The target is a lysozyme from Burkholderiaceae.

Target sequence: MNWLEMAIDLAKQFEGCELKAYPDPAKGWLVPTIGYGATGYGINRDTVWTQDQADSDLVNRMRTIGSQLNTLVKVPMTDEQKGALADFAYNLGLTALSNSTLLRLFNSGDAQAASGEFGKWIHAGGVTLPGLVKRRDAERALFLLGS

Starting binder sequence: VKLTPRQKLERRKRELARIIREQRRGMAAKEAAGTSEGEDKLQDEAVLRNAQKQYARVKARLQ

All structures and effects described here come from computation, not experiment.

## Mutant 1: E39H, N50F, R57K

Do E39H, N50F and R57K make a better binder than the starting design, our current lead? On the binder's second helix, E39 hydrogen-bonds to target T101, N50 hydrogen-bonds to the backbone of target N91, and R57 forms a salt bridge with target E15.

No, this is predicted to be a far poorer binder, and it cannot be placed reliably on the target. Disturbing several polar anchors at once may be too much, though no single replacement can be blamed.

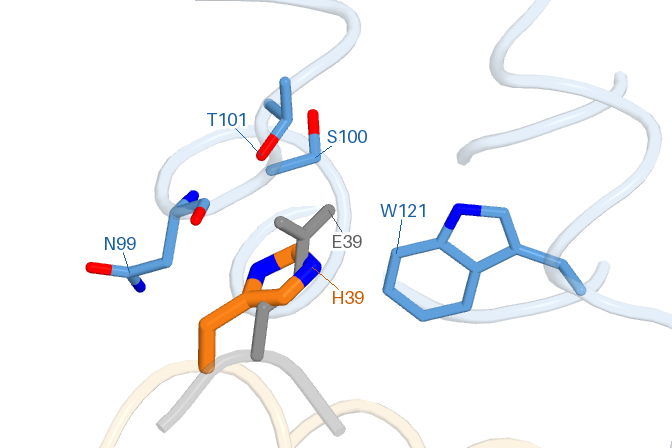
E39H near target N99, S100, T101 and W121, with the old side chain gray, the new one orange and target residues blue. Throughout, dashed lines are the polar contacts of just the one model drawn; the text counts only contacts that most of the models share.

## Mutant 2: E39D, A46R, V47E

How do E39D, A46R and V47E affect affinity? Binder E39 bonds to target T101, A46 rests against target L92 and W121, and V47 nestles among target I122, H123, A124, L129 and L132.

Predicted affinity falls sharply, and no trustworthy bound structure emerges. Charges are probably unwelcome on this largely nonpolar surface, and the shorter aspartate may not reach T101.

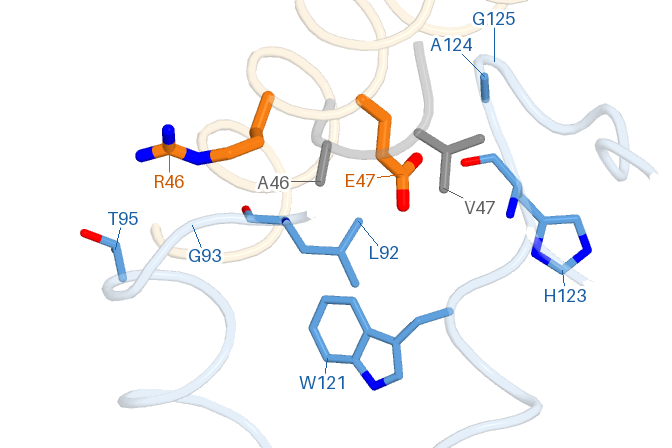
V47E and A46R near target L92, W121, H123 and A124.

## Mutant 3: E22V, G26T, Q43D

How do E22V, G26T and Q43D alter the interaction? On the binder's first helix, E22 and G26 only graze target V127 and G125, respectively. On the second, Q43 lies against target K120 and W121.

The modelled interaction is greatly diminished, and the binder's placement becomes uncertain. A short, charged aspartate may cover W121 poorly, but valine and threonine could also contribute, since their branching is less favorable in helices.

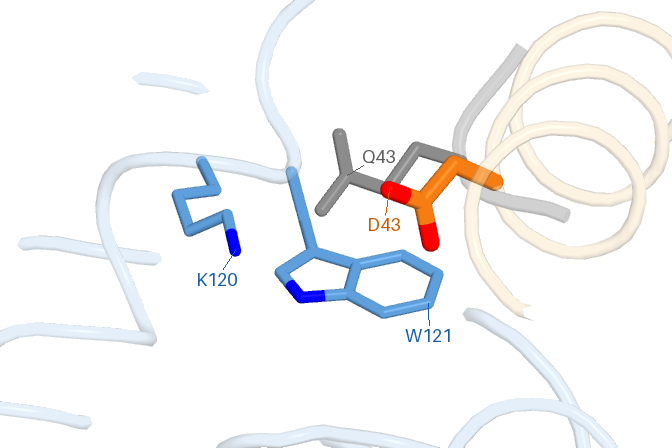
Q43D beside target K120 and W121.

## Mutant 4: Q23R

True or false: does Q23R bind less tightly than the current lead? Binder Q23, on the first helix, touches target A124.

True, it is predicted to bind less tightly. Arginine keeps that contact, reaches target V127 and hydrogen-bonds to its backbone. These gains do not explain the decline, though a long, charged side chain may be costly to fit against this loop.

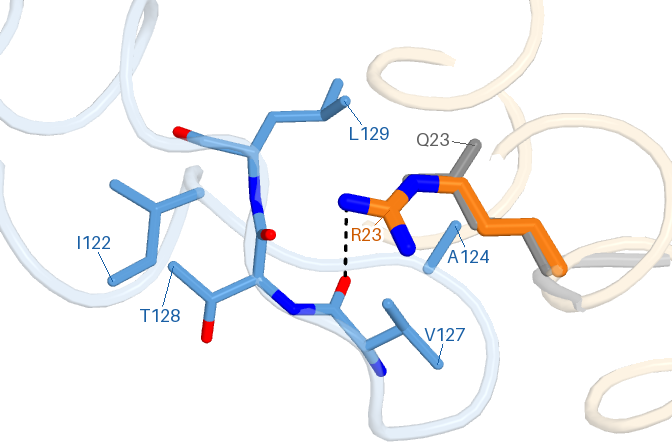
Q23R near target A124, V127 and L129.

## Mutant 5: Q23V, G26E, Q43I

Are Q23V, G26E and Q43I together deleterious to binding? Binder Q23 meets target A124, G26 is at the edge of target G125, and Q43 lies on target K120 and W121.

No, they are predicted to be advantageous, and this mutant becomes the current lead. V23 touches both A124 and V127, E26 settles against G125, and I43 retains the old partners, while binder E39 loses touch with target S100. Better nonpolar packing and the replacement of a helix-loosening glycine are plausible reasons, but the credit cannot be divided.

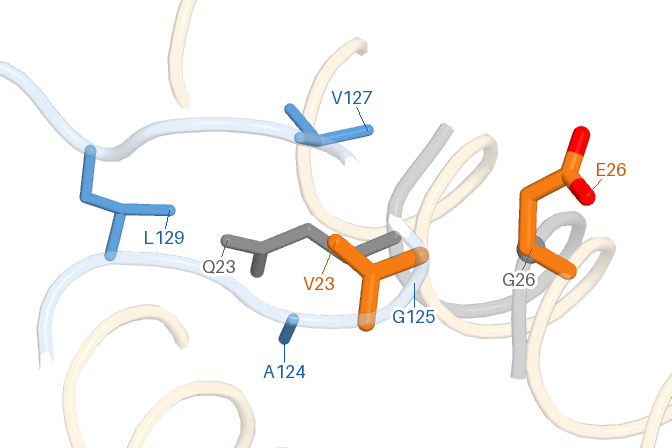
Q23V and G26E near target A124, G125 and V127.

## Mutant 6: I43F

Is I43F a neutral change? Binder I43 sits against target K120 and W121.

No, it is predicted to be strongly detrimental. Phenylalanine touches the same residues and binder E39 regains target S100, so the contacts offer no explanation. The rigid ring may simply fit this space less well than isoleucine.

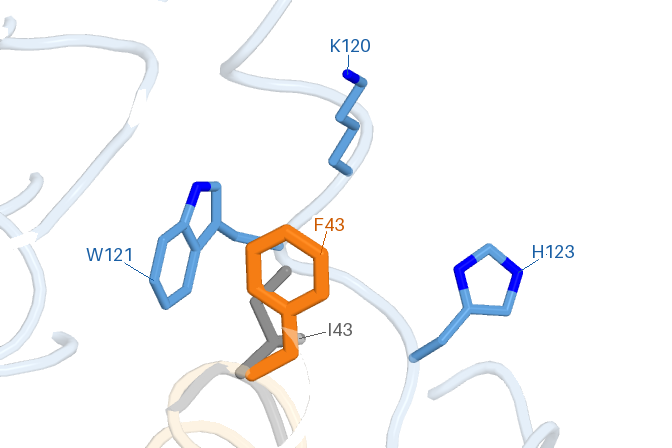
I43F near target K120, W121 and H123.

## Mutant 7: E39H, I43M, Q52W

Do E39H, I43M and Q52W improve on the current lead? Binder E39 hydrogen-bonds to both the backbone and side chain of target T101, I43 contacts target K120 and W121, and Q52 touches target P25.

No, the prediction is a poorer binder. H39 keeps only the backbone bond to T101, while M43 and W52 find no new partners. Binder R49 gains a bond to the backbone of target L92, but binder I19 loses target V127 and binder R57 loses target E18. The cause could lie with any of the replacements.

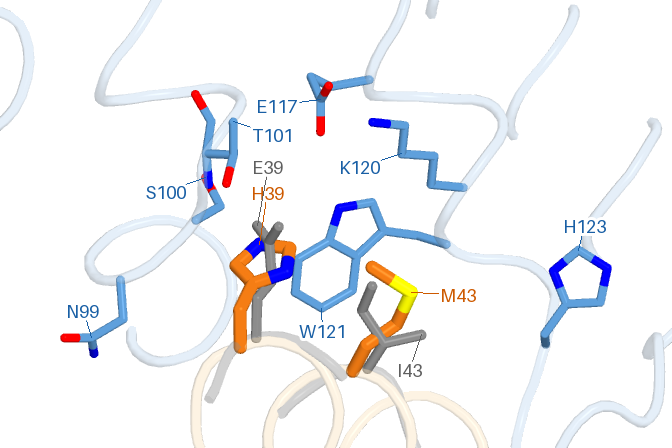
E39H and I43M near target T101, E117, K120 and W121.

## Mutant 8: D44K, N50W, A56M

What do D44K, N50W and A56M do to affinity? In the current lead, D44 touches target A124 and hydrogen-bonds to the backbone of target G125. Binder N50 lies against target L92 and L132, and A56 against target Y22 and P25.

Computed affinity drops steeply. K44 loses the hydrogen bond, W50 trades L92 for target L129, and M56 adds target P23. Binder R57 switches its salt bridge from target E15 to E18, and binder V23 loses target V127. Together, the larger side chains may push the binder out of its preferred position.

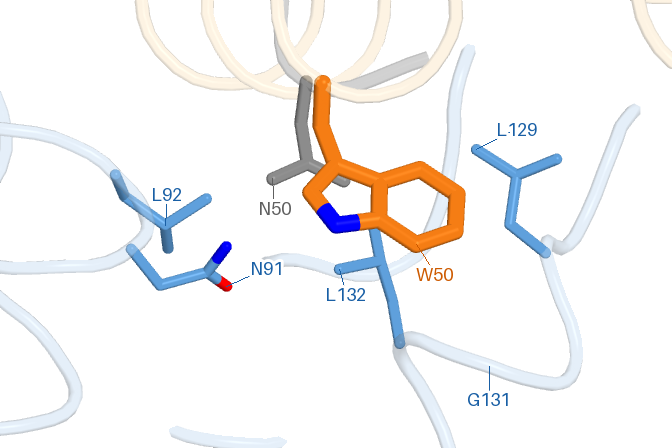
N50W near target N91, L92, L129 and L132.

## Mutant 9: E39M

How does E39M change the interaction? Binder E39 bonds to target T101 and touches W121, but also sits near the like charge of target E117.

The predicted interaction is much diminished. Methionine contacts target S100 and W121 but makes no hydrogen bond to T101. Binder A46 and N50 also lose target L92 and L132, respectively. Losing the T101 anchor apparently outweighs any relief from charge repulsion.

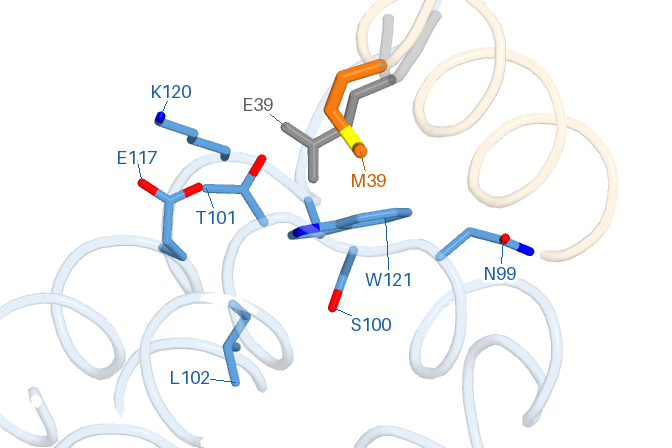
E39M near target S100, T101, E117 and W121.

## Mutant 10: I19L

Is it true that I19L binds less tightly than the current lead? Binder I19, on the first helix, rests on target V127 and L129.

No, predicted binding is roughly equal, and the lead stands. Leucine only brushes target V127 and T128, and binder N50 loses target L132. Close packing at position 19 therefore seems to contribute little.

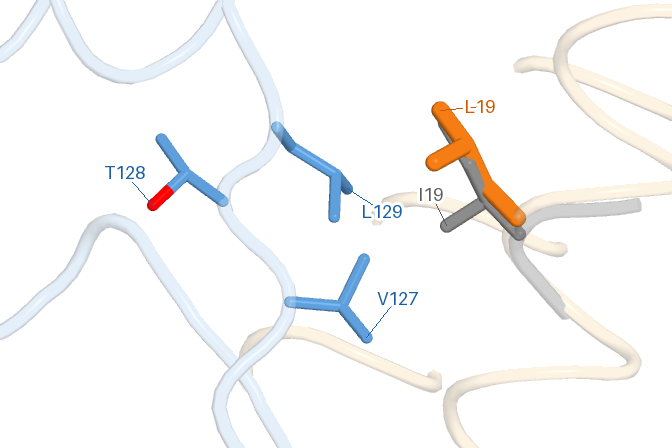
I19L near target V127, T128 and L129.

## Mutant 11: K53L

Does K53L harm binding? Binder K53, on the second helix, makes only a glancing contact with target P25.

No, it is predicted to be neutral and is not kept. Leucine fits more closely against the proline ring, but this small nonpolar contact is probably too peripheral to matter.

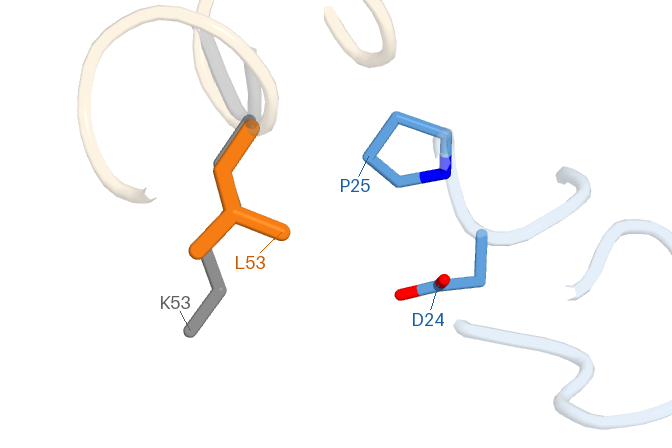
K53L beside target D24 and P25.

## Mutant 12: L42H

Is L42H neutral as far as binding goes? Binder L42 leans on target N99 and W121.

Yes, it is computed to be neutral, so the lead is unchanged. Histidine keeps N99 and gives up W121. The loss may be tolerated because other binder residues surround that tryptophan.

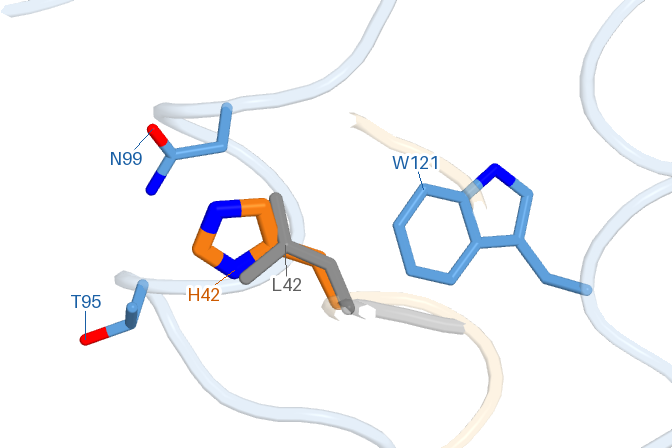
L42H near target T95, N99 and W121.

## Mutant 13: E22A, E26P, I43T

Do E22A, E26P and I43T give a better binder than the current lead? Binder E22 lies against target V127, E26 against target G125, and I43 against target K120 and W121.

No, it is expected to bind more poorly. A22 scarcely reaches V127, P26 stays on G125, and T43 keeps only W121. Binder I19, D44 and A46 also lose target V127, A124 and W121, respectively. Smaller side chains and a proline within a helix could each loosen the fit.

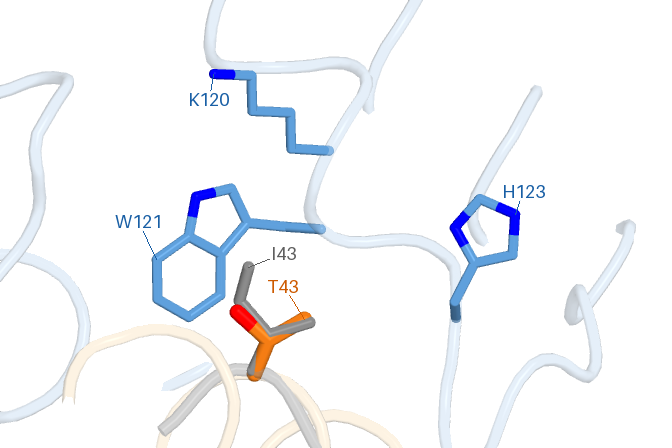
I43T near target K120, W121 and H123.

## Mutant 14: K30H

What effect does K30H have on affinity? Binder K30, on the first helix, just skims target G125.

There is no discernible effect on predicted affinity, and the replacement is dropped. Histidine makes no lasting contact with the target, which suggests that this position lies outside the working interface.

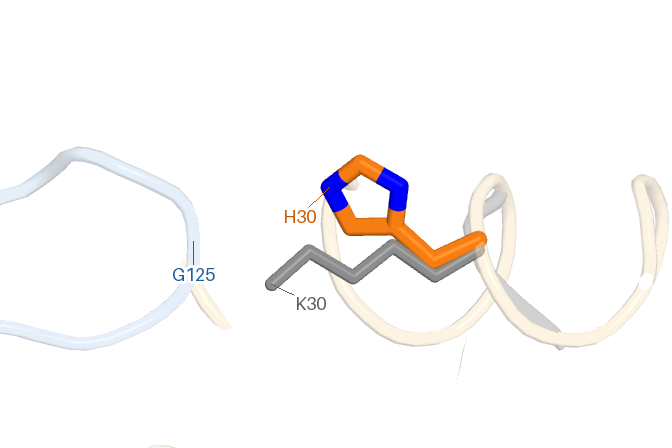
K30H beside target G125.

## Mutant 15: I19L, E26L, R61Y

How do I19L, E26L and R61Y alter the interaction? Binder I19 contacts target V127 and L129, E26 touches target G125, and R61 forms a salt bridge with target E18.

They leave the modelled interaction about as strong as before, and none is carried forward. L19 only grazes V127, L26 stays against G125, and Y61 touches E18 without a salt bridge. Neither charge appears essential, although opposing effects could be cancelling.

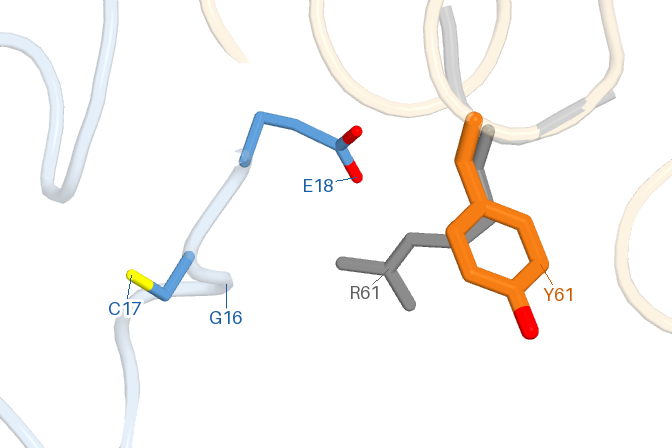
R61Y near target G16, C17 and E18.

## Mutant 16: E39Y

True or false: does E39Y weaken binding relative to the current lead? Binder E39 hydrogen-bonds to the backbone and side chain of target T101, close to target E117.

False, the two are predicted to bind about equally, and E39 stays. Tyrosine contacts target S100, T101 and W121 and preserves the backbone bond, while binder A46 loses target L92. Comparison with methionine suggests that this bond matters more than a negative charge.

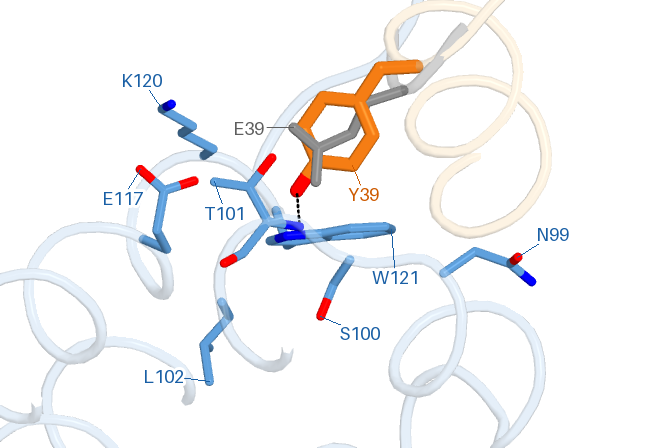
E39Y near target S100, T101, E117 and W121.

## Mutant 17: V23A

Is V23A deleterious to binding? Binder V23 sits against target A124 and V127.

No, the prediction is that it is advantageous, and it becomes the current lead. Alanine keeps both contacts, and binder V47 gains target W121 while binder A46 loses target L92. A small, helix-favoring residue may let the binder settle closer to the loop, which would also fit the poorer result with arginine.

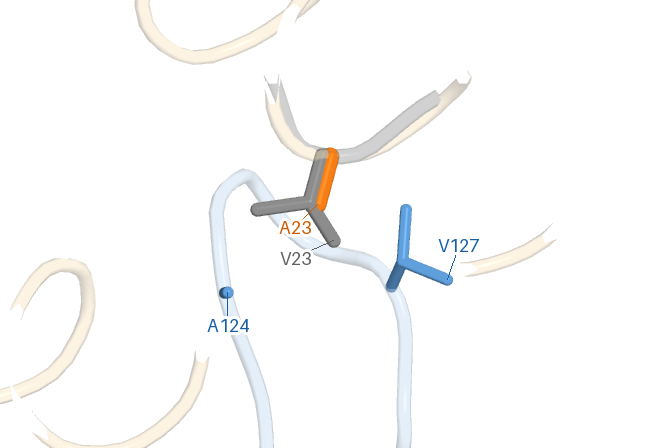
V23A beside target A124 and V127.

## What the target wants from a binder

The best design overall is mutant 17, which differs from the start by Q23A, G26E and Q43I. It is predicted to bind far better than the starting design, and its modelled interface is confident.

Final binder sequence: VKLTPRQKLERRKRELARIIREARREMAAKEAAGTSEGEDKLIDEAVLRNAQKQYARVKARLQ

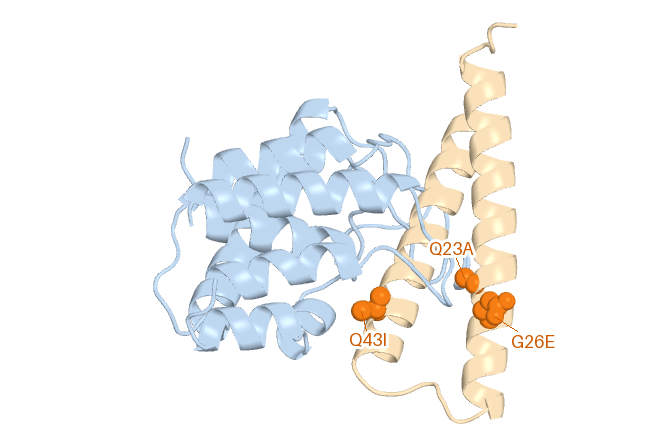
The whole final complex, with the target pale blue, the binder pale orange and side chains that differ from the start as orange spheres.

The predictions favor a compact fit around target W121 and the loop that follows it. Binder position 23 does best with alanine against target A124 and V127. Position 43 favors isoleucine over phenylalanine beside target K120 and W121. Position 39 appears to need a hydrogen bond to the backbone of target T101, which glutamate or tyrosine can supply.

The final model also relies on nonpolar A46 and V47 around target W121, on D44 and N50 bonding to the backbones of target G125 and N91, and on R57 pairing with target E15. These binder residues were changed only in combinations, all of which fared badly, so keeping them is prudent although their individual worth is unknown. Binder positions 19, 30, 42 and 53 tolerate the replacements tried, as do 26 and 61 in combination.

The predictions argue against arginine at 23, phenylalanine at 43 and methionine at 39 and, less certainly, against charges at 46 and 47 or bulk at 50. Extra contacts alone do not assure a gain here, and the shape of a side chain seems to count for more than its reach.